# Shaping a minibinder for a Psychrobacter restriction endonuclease

A tryptophan sits in a loop beside a stretch of largely hydrophobic helix on our target, a restriction endonuclease from Psychrobacter sp. YGAH215. A 63-residue minibinder is modelled against this surface.

Target sequence: MHKWSDIKILQSYRAIKPWCQLILEKLNPNFQKGEHRGIALLFPMEILFEKYVANCLRRDIKAPWQLTTQASSKYMANDQKGLNSCFQLKPDLLISKERKNHHILDTKWKLISSNENNFSIEQDDIYQLFAYGHKYLNGCGDMMLIYPKHHQFEIPLECFYLAEELRLWAIPFCIETGRMVTSEWVERFPSLS

Starting binder: DKEEKKLIEKFLDAFAELVEKTKNKKEAKEKLKEIRKALKEKGSINEIIKMALIFFYEFFLEK

Co-folded model of the target and the binder:
């Protein structure tokens, strides 16, 4: 396995290092001359995955449920005078009904595995969803981390509890069908059934 | 729409350079040509994104 240099621009790529490793395995021994191109590939893929998932879910969601992309109305804090909000929170997707927010969804272009410690889920992603759950869902609801389906992650994980009424689910997304993979507990998401 | 086309073009350019450095590049080049053609022919942007995602998945995730 090869080390990646940690530079300031590349610090945000830590969660996508498994994709870089897969790219390295496909390249011949002269990868070193093309390594910056492999990194440039991963930025568009993450954004493309987010847009694809959003577009597919928009087709599937039924009234009275609504899907919002690029939600931007909530903040971590107010300024020192309490007059302005700061540190804006931007979940990828928000599902609501009758002006009440019910679900936060975030997409991650990462491979996770049912057989690894914490399923290879990055702790920083948990912190992000924790903030979203409290600010957008008032500490109550179901949230989803959406990863690509693959042979080590074919069915949803059972939820994690971030609080008594705040649950987080890891959901495989099948790129071929354009749908989230369902399981026996999917009935807990009536917006998606 | 215009932003999504730019992202797809960045993907195609970067991936073409990587593919030239692999031993099994013929199928990958053919698929890249299909995606470039779809982009020029004003295909559905979502279907073009799907093609790019599937291509990456098949080329790198299917042993």
């Amino acid at each position: 396995m090869h080390k990646w240099s940690d530079i300031k621009i590349l610090q945000s790529y830590r969660a996508i290092k498994p994709w870089c490793q897969l790219i390295l395995e496909k390249l011949n021994p002269n990868f070193q001359k093309g390594e910056h191109r492999g990194i440039a590939l991963l930025f568009p893929m993450e954004i493309l995955f987010e847009k694809y998932v959003a577009n597919c879910l928009r087709r599937d969601i039924k009234a009275p449920w609504q899907l919002t992309t690029q939600a931007s109305s909530k903040y971590m804090a107010n300024d020192q005078k309490g007059l302005n909000s700061c540190f804006q929170l931007k979940p990828d997707l928000l599902i609501s009904k009758e002006r009440k927010n019910h679900h936060i969804l975030d997409t991650k272009w990462k491979l996770i595995s049912s057989n690894e410690n914490n399923f290879s889920i990055e702790q920083d992603d948990i912190y992000q969803l924790f903030a979203y759950g409290h600010k957008y869902l008032n500490g109550c609801g179901d949230m989803m981390l959406i990863y690509p389906k693959h042979h080590q992650f074919e069915i949803p994980l059972e939820c994690f509890y971030l609080a008594e009424e705040l649950r987080l689910w890891a959901i495989p997304f099948c790129i071929e069908t354009g749908r989230m993979v369902t399981s026996e507990w999917v009935e807990r998401f009536p917006s998606l059934s | 729409d215009k932003e999504e086309k730019k992202l797809i073009e960045k993907f195609l350019d970067a991936f073409a350079e990587l593919v030239e450095k692999t031993k099994n590049k013929k199928e990958a080049k053919e698929k890249l040509k299909e995606i470039r053609k779809a982009l020029k022919e004003k295909g559905s942007i979502n279907e073009i994104i799907k093609m790019a995602l599937i291509f990456f998945y098949e080329f790198f995730l299917e042993k």

Structures and outcomes alike are computed, with each effect judged by comparing predicted interfaces, and nothing is measured. Each candidate carries several swaps in the binder and is compared with the template, the best design so far.

At the start, binder helix 3 lies against the tryptophan, target W109, and nearby target residues such as M45, Y52 and I175. Binder helix 1 runs along target L41, P44, I47 and K51.

## A14K, E17I and L53A

From what the model says, A14K, E17I and L53A likely diminish binding greatly. Binder positions 14 and 17 have no steady contacts in the template, but L53 nestles among target L48, F49, Y52, W109 and I175. Alanine probably leaves that hydrophobic pocket unfilled. The candidate cannot be placed with confidence, so its own contacts are unknown.

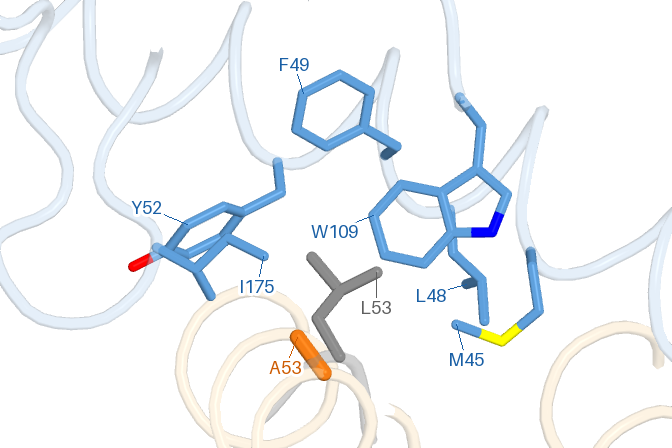
L53A overlaid on the template's pose near target F49, Y52 and W109, with the old side chain gray, the new one orange and target residues blue. In every panel, a dashed line is a polar contact in that particular model; only those that persist from model to model count as bonds in the text.

## L53V, F56M and F59H

With L53V, F56M and F59H, the predicted binding outlook is strongly negative. Valine has less reach than leucine, and methionine replaces a binder ring that rests against target W19, L41, M45 and W109. Binder F59 has no lasting contact to lose. No reliable pose emerges, and the blame cannot be divided.

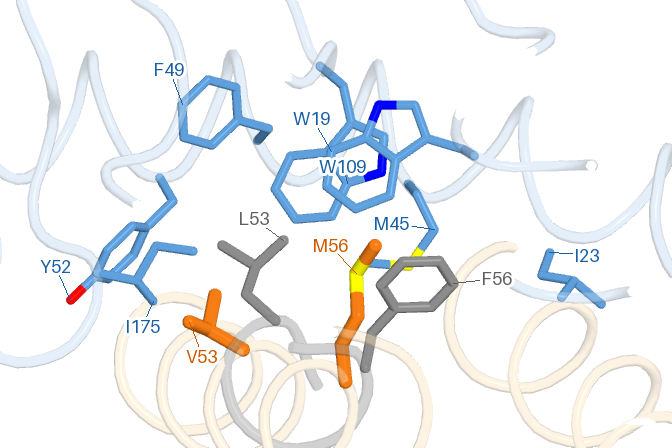
L53V and F56M overlaid on the template's pose near target W19, M45, F49 and W109.

## F15M and K50P

Following F15M and K50P, this binder is expected to bind far less tightly. Binder F15 touches target L41, while binder K50 lies along target Y52 and hydrogen-bonds to the backbone of target E176. Proline would remove that side chain and probably disrupt helix 3. The model finds no convincing arrangement.

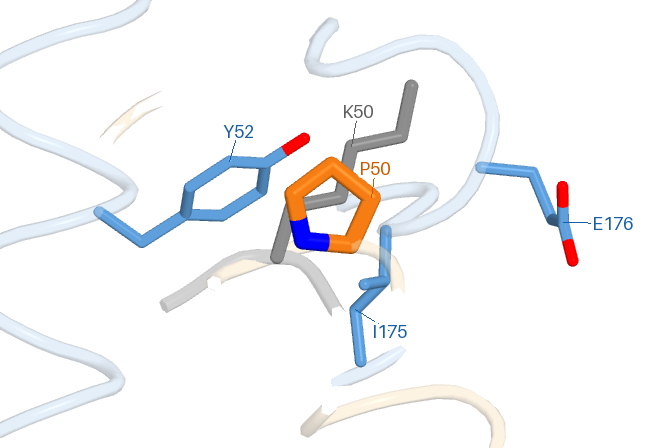
K50P overlaid on the template's pose near target Y52, I175 and E176.

## K10M, K21P and L53G

The model suggests that K10M, K21P and L53G weaken binding severely. Neither binder lysine steadily touches the target. Glycine, however, leaves nothing to fill the pocket at binder position 53, and both glycine and proline tend to destabilize helices. The pose is uncertain.

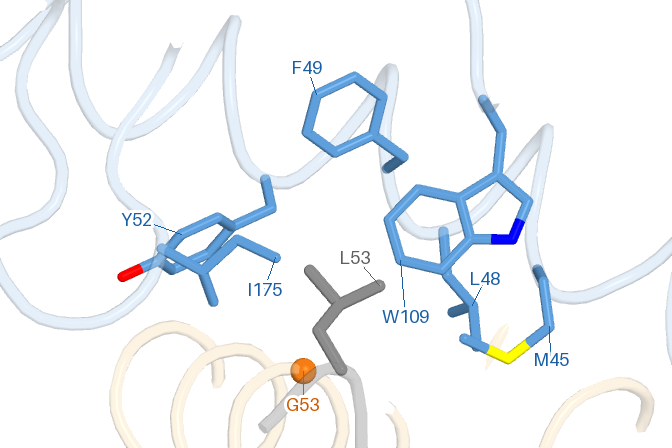
L53G overlaid on the template's pose near target L48, F49 and W109.

## L7K, I54L and F56L

For L7K, I54L and F56L, the binding forecast is sharply negative. Lysine brings a charge where binder L7 meets hydrophobic target I47. The other swaps reshape the binder side chains facing target I175 and W109. Any of these could matter, and there is no trustworthy pose to inspect.

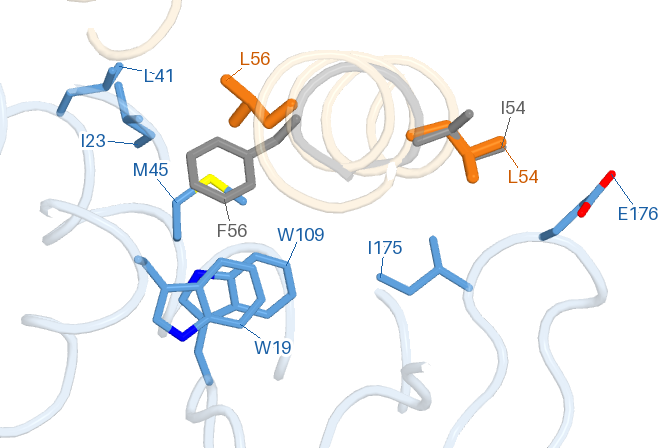
F56L and I54L with target W19, M45, W109 and I175.

## L53Y and F56I

After L53Y and F56I, predicted binding is much weaker. Tyrosine may be too bulky for the leucine's pocket, while isoleucine gives up the flat ring beside target M45 and W109. With the placement in doubt, both explanations remain inferences.

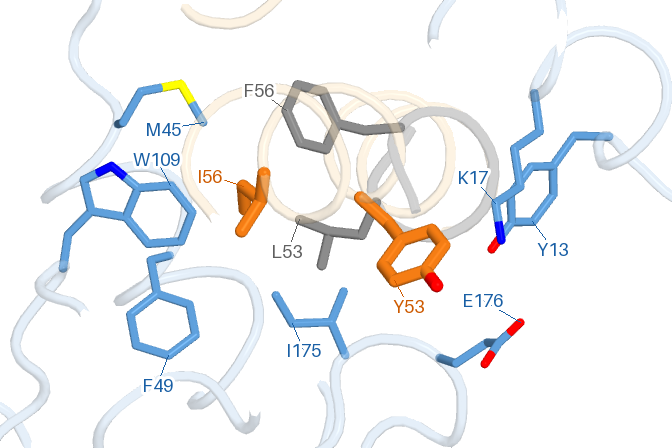
L53Y and F56I with target M45, F49, W109 and I175.

## I54V and F60H

According to the model, I54V and F60H likely diminish binding. Binder I54 leans on target I175, and binder F60 on target I23. A shorter side chain and a more polar ring may loosen these hydrophobic contacts, though the candidate has no dependable pose to confirm it.

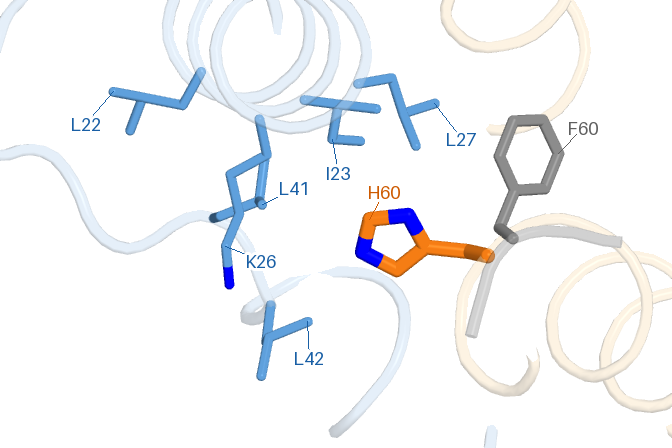
F60H with target I23, L27, L41 and L42.

## E4Y, L18F and L53N

The computed binding outlook for E4Y, L18F and L53N is negative. Tyrosine removes the binder's negative charge beside target K51, and phenylalanine adds bulk against target I23. Asparagine is close to leucine in size, but its polar amide probably suits the greasy pocket poorly. The model cannot settle on a placement.

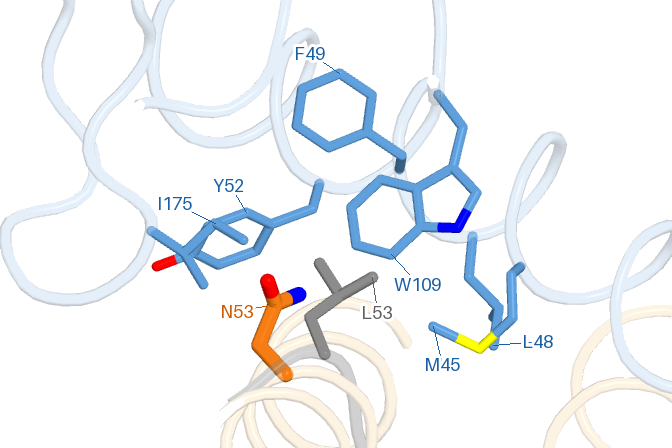
L53N overlaid on the template's pose near target L48, F49 and Y52.

## L7I, I49V and F59M

Following L7I, I49V and F59M, the binder is predicted to hold far less tightly. These are mild changes: binder position 7 stays hydrophobic beside target I47, position 49 shrinks a little beside target L48 and Y52, and position 59 has no steady partner. The old contacts do not explain so large a drop, and the new pose is unreliable.

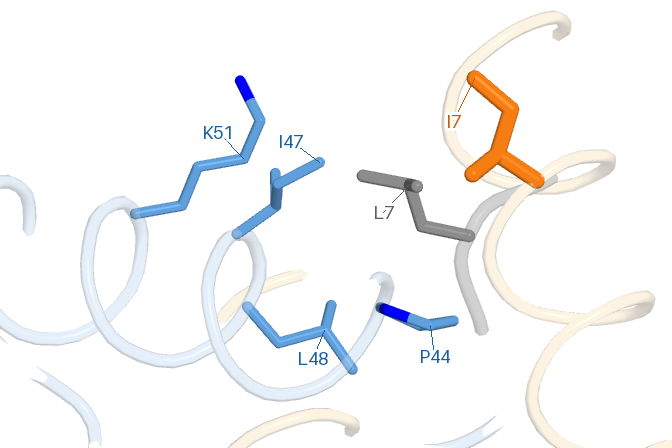
L7I overlaid on the template's pose near target P44, I47 and L48.

## T22Q, L53F and F59T

From what the model says, T22Q, L53F and F59T likely reduce binding substantially. Of the three binder residues, only L53 steadily meets the target. Phenylalanine keeps its hydrophobic character, so the pocket may be selective for shape too, although no credible pose shows this. The starting design remains the template.

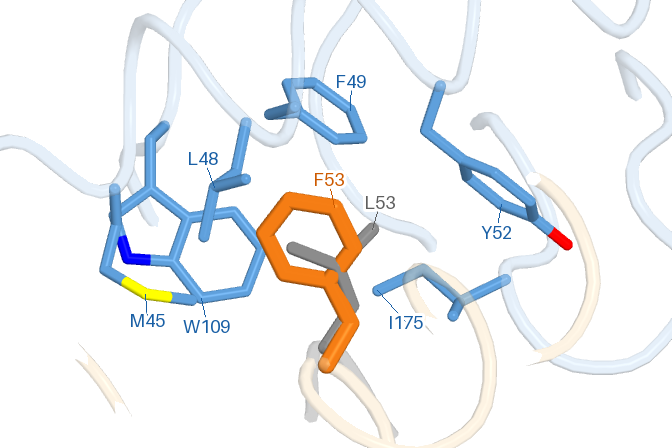
L53F with target L48, F49, Y52, W109 and I175.

## A14E and N46M

With A14E and N46M, the predicted binding outlook is strongly positive. Binder N46 touches target Y52 and hydrogen-bonds to target N55, whereas M46 simply rests against N55. Binder E14 grazes target A40 and L41, where alanine has no steady contact. The pose shifts, bringing binder K21 against target F31.

Methionine favors helices more than asparagine does and may steady helix 3, but the contacts alone do not explain the size of the gain. Both swaps enter the template.

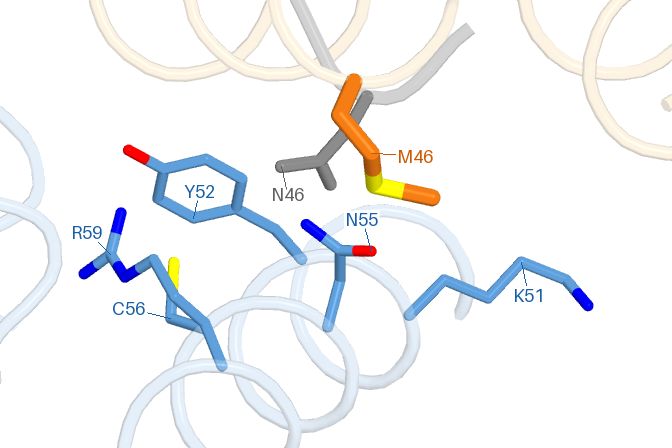
N46M with target Y52, N55 and R59.

## F15A and F56H

Following F15A and F56H, this binder is expected to bind more tightly. Alanine at binder position 15 gives up contact with target L41. Binder H56 loses target W19 and L42, but stays against L41, M45 and W109 and adds a hydrogen bond to W109. Unlike the methionine, leucine and isoleucine tried here on the earlier template, histidine offers both a flat ring and polar nitrogens, which may suit the tryptophan.

The pose moves again. Binder L18, K50 and Y57 gain target L41, I175 and W109, respectively. Binder E17 loses a salt bridge to target R37, and binder L18 and K21 leave target L27 and F31. Both swaps are carried forward and share the credit.

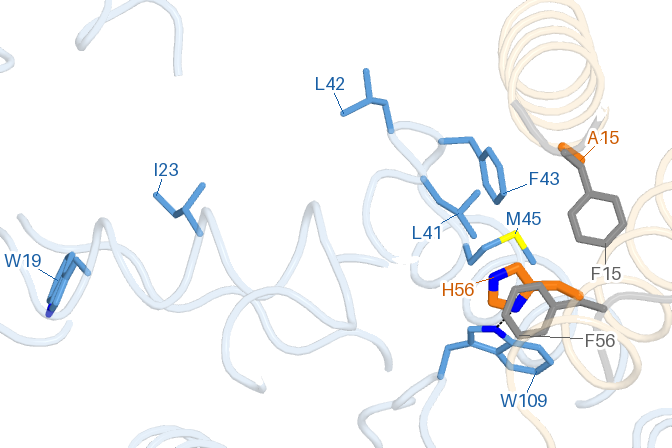
F56H and F15A with target W19, L41, M45 and W109.

## K10L and I54M

The model indicates that K10L and I54M likely diminish binding greatly. Binder position 10 has no steady contact before or after. Binder M54 keeps target I175 and also reaches target E176, but the binder adopts a different pose. The longer side chain may favor a poorer arrangement, though the swaps are not separated. The template stays as it is.

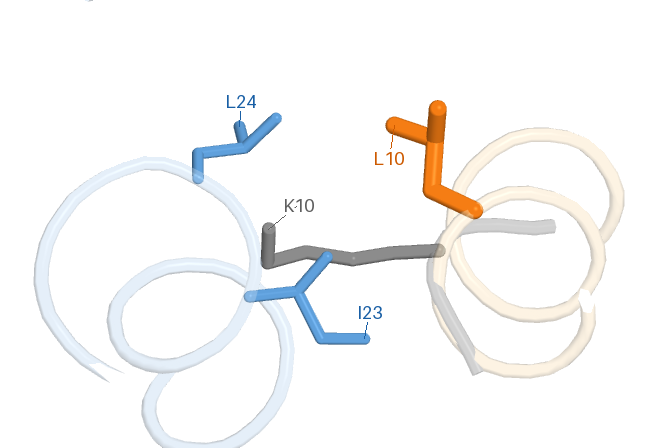
K10L near target I23 and L24, with the old binder overlaid on the new pose.

## L7V, K10L and L18E

For L7V, K10L and L18E, the binding forecast is positive. Binder V7 keeps the leucine's contacts with target P44, I47 and L48, and binder E18 still touches target L41. This time binder L10 settles against target F43 and P44, plausibly extending the hydrophobic interface. Binder A15 and F60 also gain target L41.

K10L thus appears in both a loss and a gain, so it cannot be judged apart from its companions. All three swaps join the template.

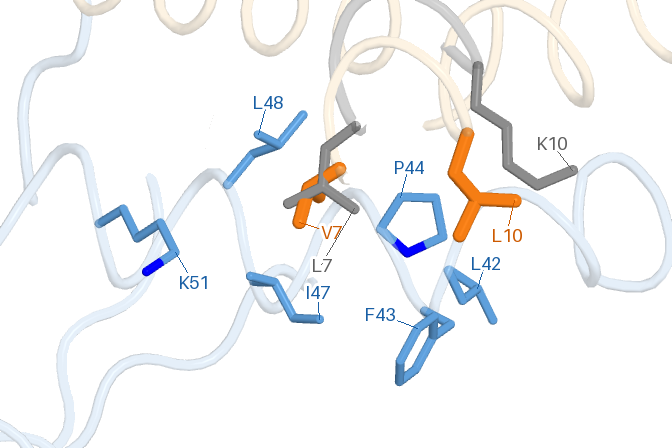
L7V and K10L with target F43, P44, I47 and L48.

## E14I and K21G

After E14I and K21G, the binder is predicted to bind about as tightly as the template. Binder I14 adds target A40 and P44 to the glutamate's contact with target L41, and binder position 21 only brushes target R37 either way. The extra contact may be worth little, or glycine may offset it. Neither swap is kept.

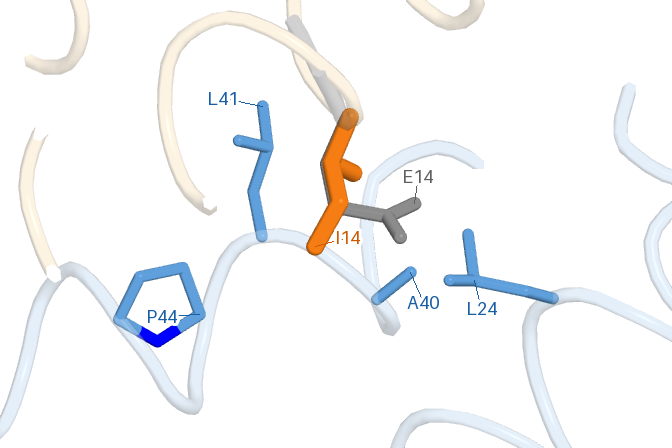
E14I near target A40, L41 and P44, with the old binder overlaid on the new pose.

## E3M and E4P

From what the model says, E3M and E4P likely have little effect on binding. Binder M3 gains a contact with target D6. Binder P4 loses the glutamate's salt bridge to target K51 and only skims target L48, while binder A15 slips off target L41. These changes may cancel or may each be minor. The template is unchanged.

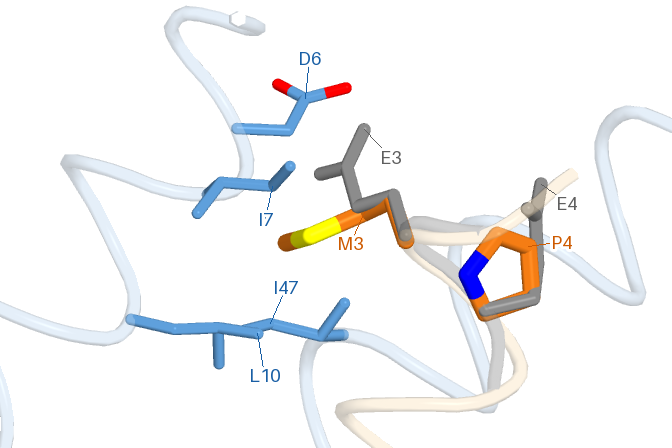
E3M and E4P near target D6 and I47, with the old binder overlaid on the new pose.

## The resulting design

The best design carries L7V, K10L, A14E, F15A, L18E, N46M and F56H. Its interface is modelled with confidence, and its predicted binding is far better than the start's.

Final binder: DKEEKKVIELFLDEAAEEVEKTKNKKEAKEKLKEIRKALKEKGSIMEIIKMALIFHYEFFLEK

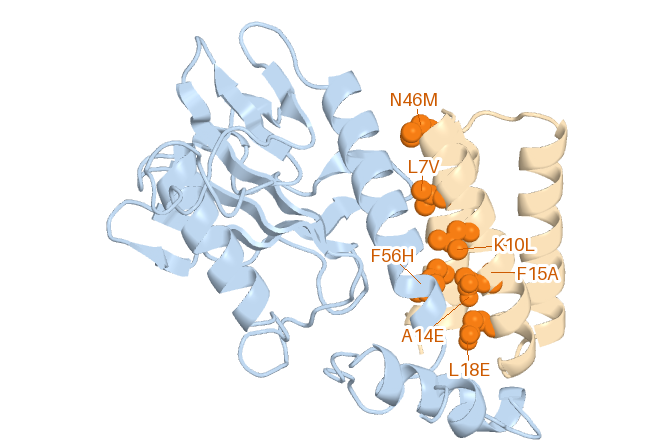
The whole final complex, with the target pale blue, the binder pale orange and side chains that differ from the start as orange spheres.

## What this target wants

The predictions favor a hydrophobic center on binder helix 3. Binder L53 fills the pocket formed by target M45, L48, F49, Y52, W109 and I175, flanked by binder I49 and I54. Binder K50 hydrogen-bonds to the backbone of target E176, and binder M46 lies against target Y52 and N55. Around target W109, the favored arrangement is a hydrogen-bonding histidine at binder position 56, supported by binder Y57 and L61.

On helix 1, the predictions favor hydrophobic side chains at binder positions 7, 10 and 11, covering the target surface around P44. Nearby target L41 accommodates a small binder A15, the glutamates at 14 and 18, and binder F60 from helix 3.

They argue against replacing binder L53 or I54, or putting proline into helix 3. Every candidate that does so is predicted to bind more weakly, although each also carries other swaps.